Mutating a minibinder against a putative c' cytochrome from Alphaproteobacteria

Target sequence: MRKLLITAVLAALPAAAIADEMAEKTVEARQGYYKLLGANMHILAGMAKGDIAYDGARAQTAADNLMTLTQYNLGHLYTPGTSSEDVKGSDALPKIWNDFAGVQEKGMAFVAAVEELNAMAGLDRASLGKAVQQVGGACKGCHDNYRAKD

Starting binder sequence: DKLELFREYRDAFRRARDPRVKKRIAREGMKVGRELIRGLPPEKKEEFAKEYHKAYQRYKDKAYDREEAEKGAEAAFEIYLRVIE

None of these binders was made or assayed, so every structure and every effect on binding is a computed prediction.

1. H53R left predicted binding about the same. In helix 3 of the binder, histidine had hydrogen bonded to target E116 and touched Q134. Arginine formed a salt bridge with E116 but also brought its positive charge close to target K130, so attraction and repulsion may have cancelled. The starting design remained the parent sequence.

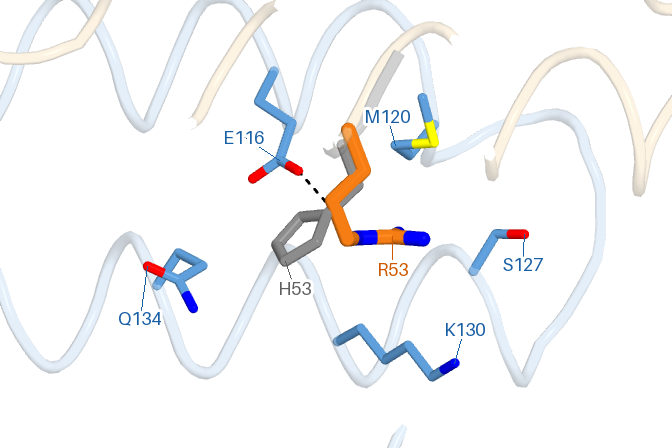
H53R near target E116, K130 and Q134, with the old side chain gray, the new one orange and target residues blue. Here and below, any dashes link polar atoms that lie close in one sampled model; a bond that most other predictions lack is treated as absent in the text.

2. With R27F, predicted binding was stronger. Arginine at this helix 2 position had rested against target Q71, and phenylalanine kept that contact while adding M67. An aromatic ring probably suited the methionine's nonpolar surface better than a charged group did. This variant became the parent sequence.

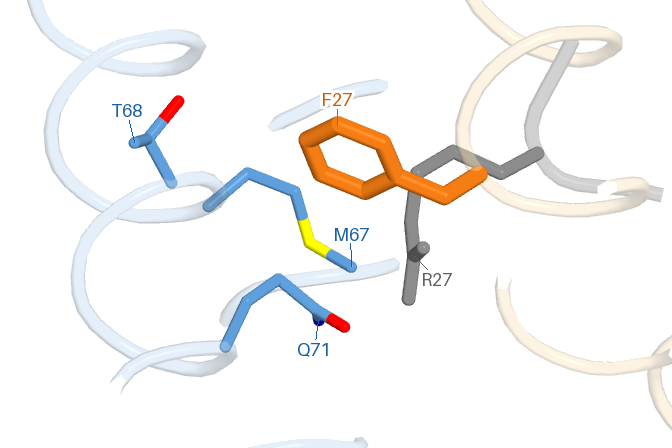
R27F beside target M67, T68 and Q71.

3. Combining K45N, K60Y and Y80F made predicted binding much weaker. In the parent sequence, K45 of helix 3 had leaned on target L123, while binder K60 (helix 3) only grazed A109 and A112, and Y80 (helix 4) only grazed A119. The variant could not be placed reliably on the target, and the loss could not be assigned to any one mutation.

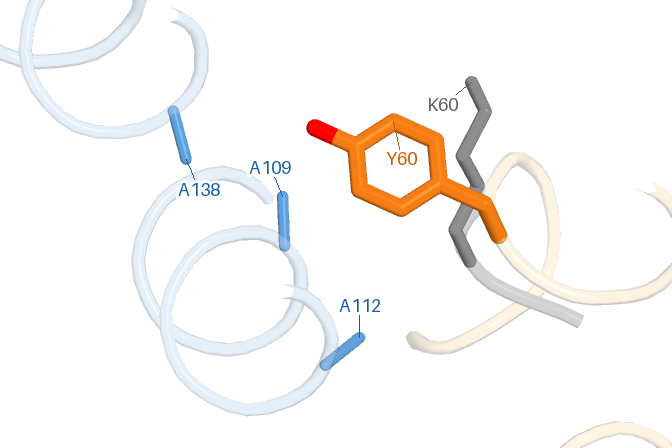
K60Y with target A109, A112 and A138.

4. R34Q, A63S and Y80D together gave much weaker predicted binding. Binder R34, in helix 2, had formed a salt bridge with target D64, hydrogen bonded to N118 and touched A119. Binder A63, in a loop, had contacted target M108, and Y80 had been marginal. No dependable binding mode emerged, leaving the three effects unresolved.

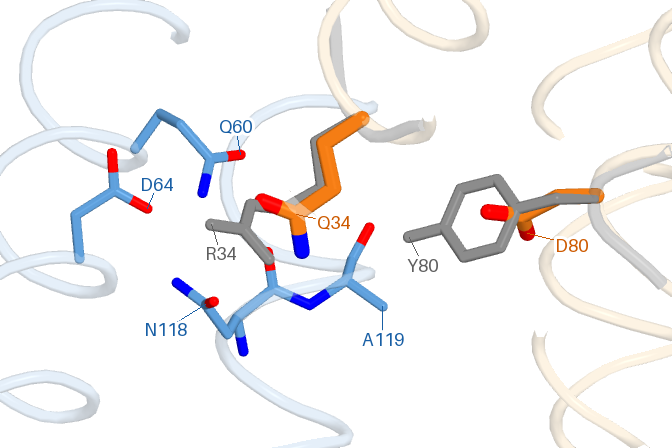
R34Q and Y80D overlaid on the parent sequence's pose, with target Q60, D64, N118 and A119.

5. Predicted binding was weaker with K60W. Tryptophan made real contact with target A112, which lysine had only brushed, but binder Y64 lost its contact with target E105. The bulky ring may have disturbed the nearby loop, although the contacts did not establish a cause.

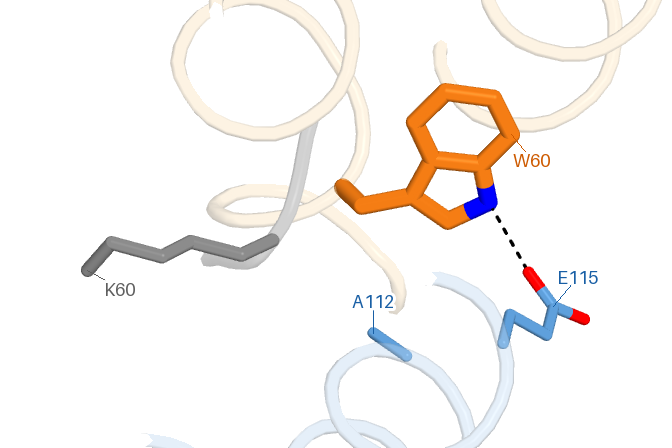
K60W next to target A112 and E115.

6. K45M weakened predicted binding sharply. Lysine had lain against target L123, and methionine might seem a natural partner for a leucine, yet the variant had no reliable bound position. A side chain of similar length was apparently not enough without the charged tip, for reasons the L123 contact did not reveal.

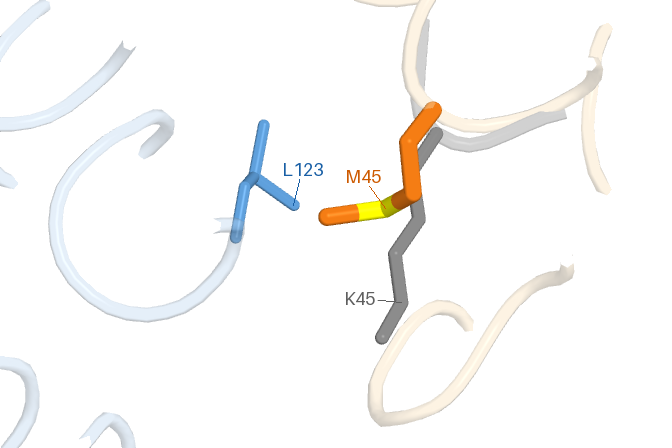
K45M overlaid on the parent sequence's pose beside target L123.

7. R34N strengthened predicted binding. The shorter side chain gave up arginine's salt bridge with target D64 and its contact with A119, but it hydrogen bonded to both the side chain and backbone of N118 and touched target Q60. One helical turn away, binder R38 gained contacts with target G56, Q60 and G122, while binder Y64 lost E105. The compact amide probably fitted N118 better and left room for R38. This became the parent sequence, now carrying R27F and R34N.

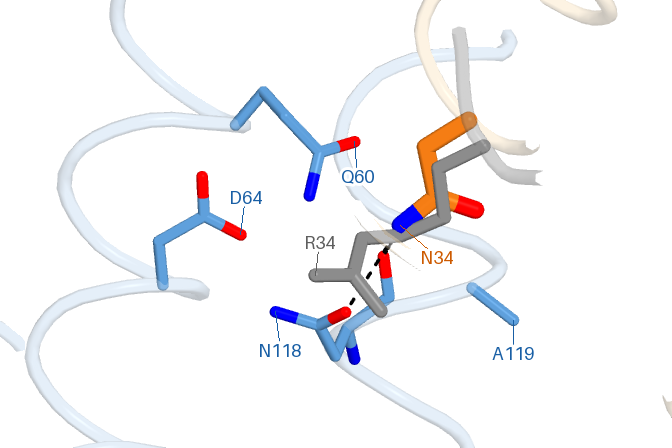
R34N among target Q60, D64, N118 and A119.

8. K45E led to far weaker predicted binding. The charge next to target L123 was reversed, and again no trustworthy complex was obtained. Asparagine (with other mutations), methionine and glutamate had all removed the positive charge, suggesting that it mattered, perhaps to the binder's own structure or to its overall attraction to the target.

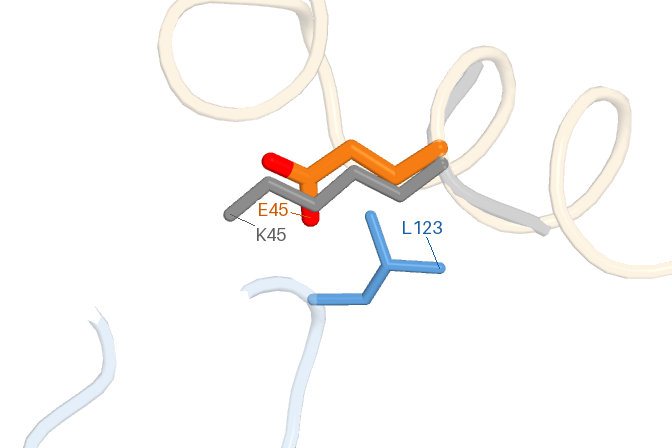
K45E overlaid on the parent sequence's pose, with target L123.

9. For R38K, predicted binding came out weaker. Arginine in helix 2 had contacted target G56, Q60 and G122, whereas lysine held no lasting contact. Binder N34 also lost Q60, and new contacts from binder M30 to target E115, N118 and A119 did not compensate. Since the charge was preserved, arginine's broad, flat guanidinium group was probably what suited this site.

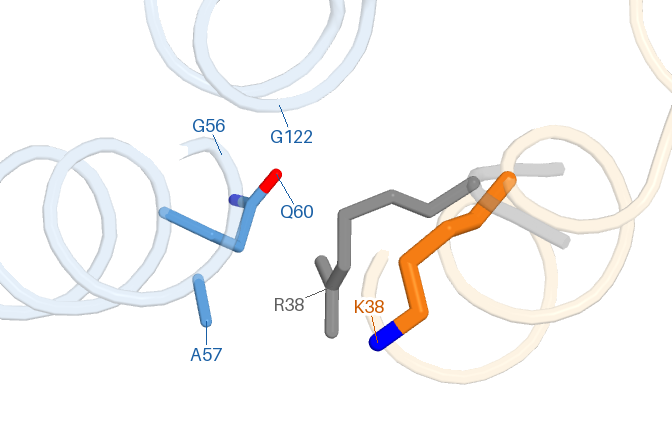
R38K near target G56, A57, Q60 and G122.

10. M30Q made no appreciable difference to predicted binding. Methionine in helix 2 had lacked a consistent partner, while glutamine hydrogen bonded to the backbone of target E115 and touched N118. The binder's loop regained contacts with target M108 and E105, but N34 and R38 lost target Q60, and R38 also lost G56. The gains and losses seemed to balance, and the parent sequence was kept.

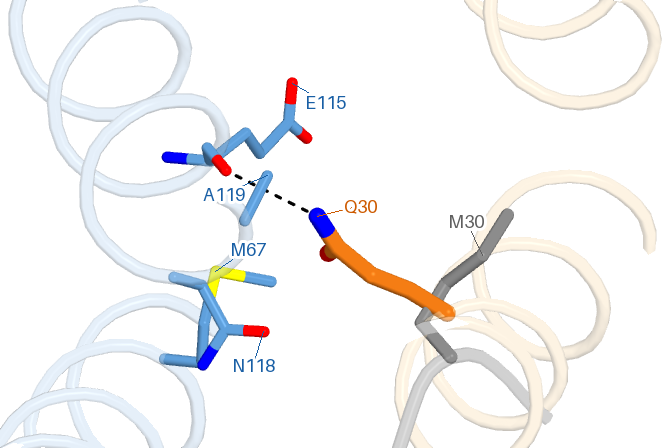
M30Q with target M67, E115, N118 and A119.

11. Predicted binding was far weaker after F48W. The phenylalanine in helix 3 had sat against target A119 and L123, a good nonpolar match. With tryptophan the binder found no convincing placement, possibly because the larger double ring did not fit that space.

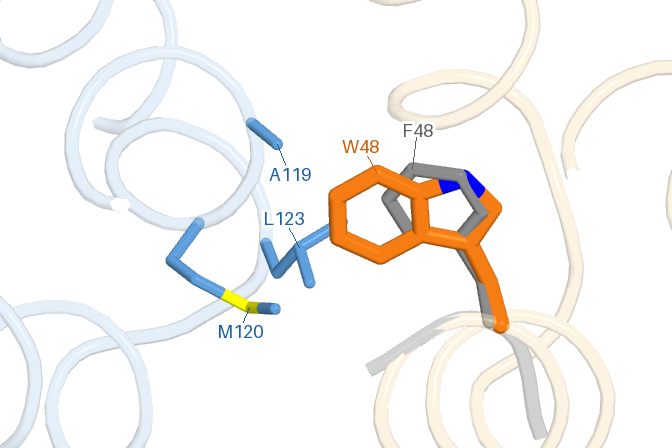
F48W overlaid on the parent sequence's pose, with target A119, M120 and L123.

12. R38Y resulted in much weaker predicted binding. Tyrosine hydrogen bonded to target Q60, kept G122 and reached L123, though it lost G56 and binder N34 lost Q60. The binder's loop also picked up target M108 and E105. These reasonable-looking contacts did not explain the large drop, but neither charge alone (lysine) nor a flat, hydrogen-bonding group alone (tyrosine) had replaced arginine, which offers both.

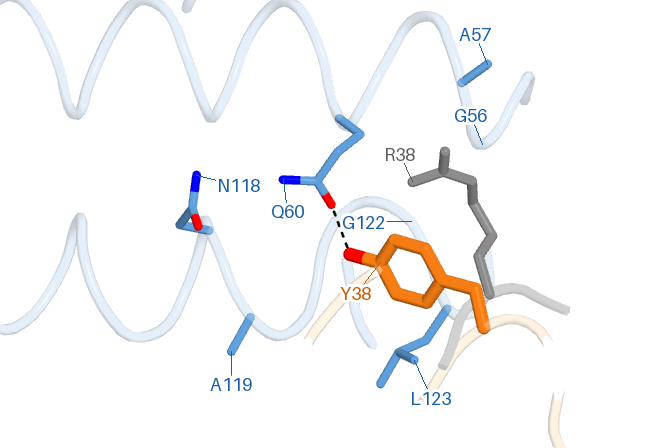
R38Y near target G56, Q60, G122 and L123.

13. M30Q, A63Y and I84L together produced stronger predicted binding. Alanine in the binder's loop had only skimmed target M108, whereas tyrosine covered M108, V111, A112 and E115 and hydrogen bonded to E115. Binder Q30 again engaged the E115 backbone and N118, and position 84 in helix 4 had no lasting target contact before or after. Binder Y64 regained E105, while R38 lost target G56 and Q60. M30Q alone had been neutral, making A63Y a plausible contributor, but no variant isolated it. All three mutations entered the parent sequence.

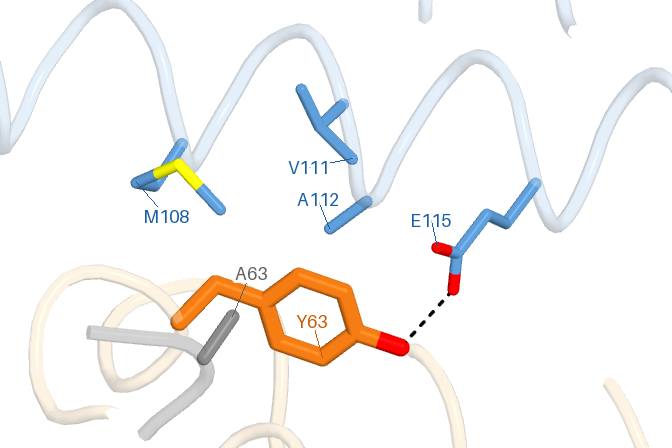
A63Y beside target M108, V111, A112 and E115.

14. With H53F, predicted binding became much weaker. Phenylalanine still touched target E116 and K130 and added Q134, but it could not make histidine's hydrogen bond to E116. Binder N34 and Y64 also lost target Q60 and E105, respectively. Because arginine had been tolerated here, the likely requirement was a polar partner for the E116 carboxylate.

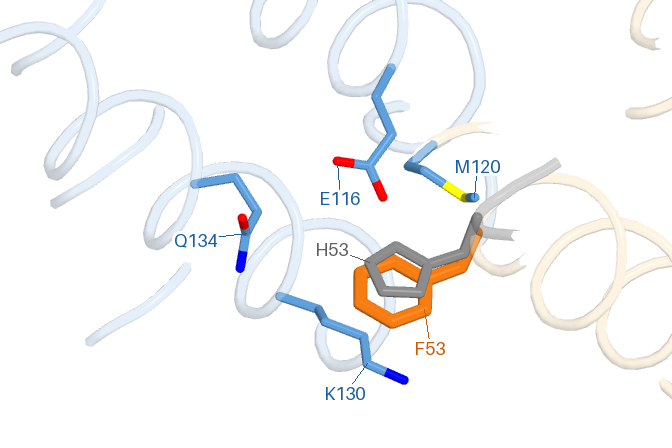
H53F among target E116, M120, K130 and Q134.

15. The combination of Y52I, H53N and Y64K greatly weakened predicted binding. Binder Y52, in helix 3, had covered target E116, A119 and M120, which isoleucine hardly reached. Asparagine at 53 kept K130 but lost E116, and lysine at 64 lost E105 and only brushed M108. Binder A49 lost M120 and Y63 lost M108 and V111, despite gains from F27 to target Q71 and from binder Q57 to Q134. Removing three rings at once probably stripped away too much packing, though their separate shares were unknown.

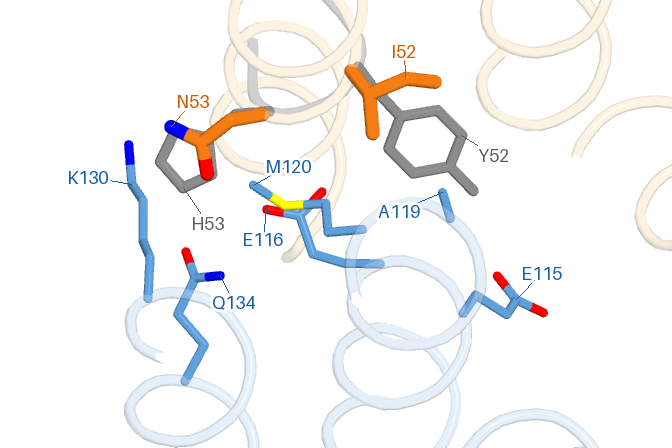
H53N and Y52I with target E116, A119, M120 and K130.

16. Y52Q by itself gave far weaker predicted binding. Glutamine retained only target A119 from tyrosine's three partners, and binder Y64 lost target M108. As with isoleucine, the smaller side chain left E116 and M120 poorly covered, suggesting that the site needed the breadth of an aromatic ring.

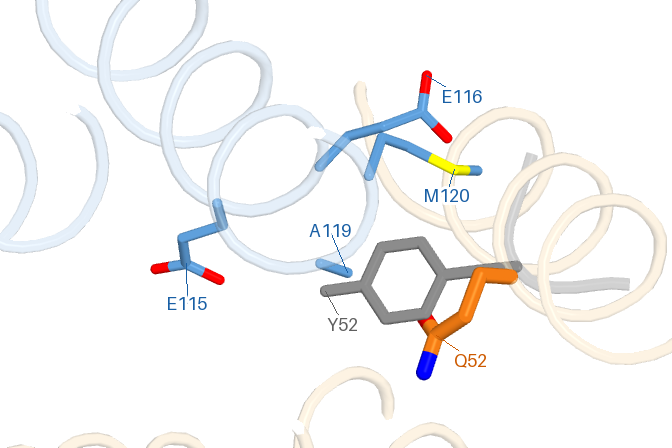
Y52Q near target E115, E116, A119 and M120.

17. Predicted binding was much weaker for F27L, K31D and I37V, all in helix 2. Binder F27 had been resting on target M67 and T68, while K31 and I37 had only fringe contacts with target D64 and L123, respectively. The variant's position on the target was uncertain. Losing the ring or putting a negative charge near D64 could each have hurt, but neither was tried alone.

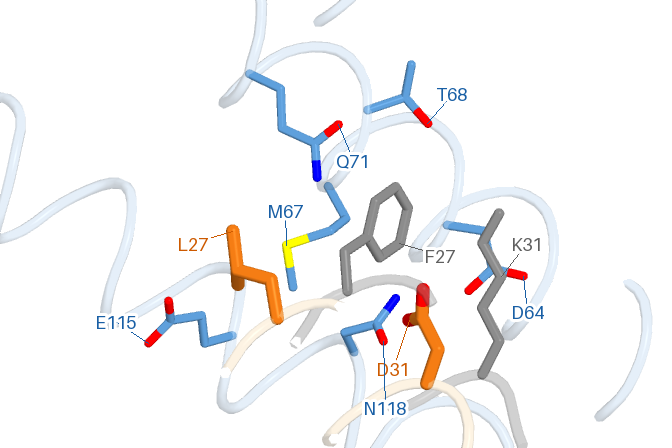
F27L and K31D with target D64, M67, T68 and Q71.

18. A49F left predicted binding far weaker. Alanine in helix 3 had fitted against target M120, and the phenylalanine variant gave no credible bound arrangement. The helix probably approached the target too closely here to accommodate a ring.

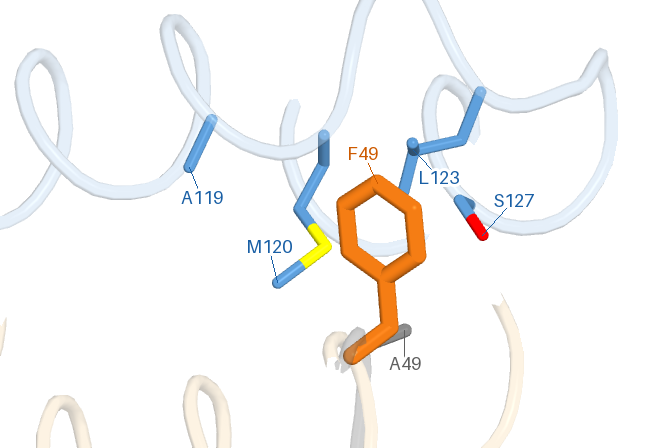
A49F overlaid on the parent sequence's pose, with target A119, M120, L123 and S127.

The best design was variant 13, which carried R27F, M30Q, R34N, A63Y and I84L. Its predicted binding was much stronger than that of the starting design, and its interface was modelled with confidence.

Final binder sequence: DKLELFREYRDAFRRARDPRVKKRIAFEGQKVGNELIRGLPPEKKEEFAKEYHKAYQRYKDKYYDREEAEKGAEAAFEIYLRVLE

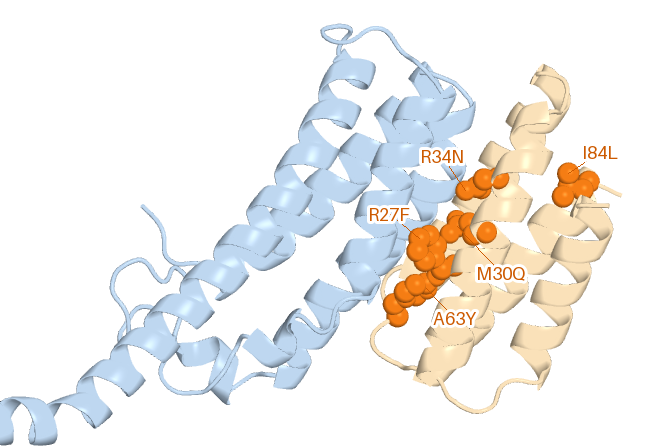
The whole final complex, with the target pale blue, the binder pale orange and side chains that differ from the start as orange spheres.

For this target, the predictions favored aromatic side chains laid along its helical surface. In binder helix 3, F48 covered target A119 and L123, Y52 covered E116, A119 and M120, and the never-mutated Y56 covered A112, A113, E116 and Q134. The binder's loop extended this strip, with Y63 over target M108, V111, A112 and E115, and Y64 against E105 and M108. From helix 2, binder F27 met target M67 and T68.

Around that packing, the predictions favored specific polar partners. These were histidine or arginine at binder position 53 for target E116, a short amide at 34 for N118, and arginine at 38 by target Q60 and G122. Glutamine at 30 reached the E115 backbone but was neutral alone. Lysine was preferred at 45, and the small alanine at 49.

The changes to avoid, by these predictions, were extra bulk at binder positions 48, 49 and 60, loss of the ring at 52, a nonpolar residue at 53, and replacement of K45 or R38. A new contact was no guarantee of stronger predicted binding, and giving up a salt bridge paid off where a shorter side chain appeared to fit better.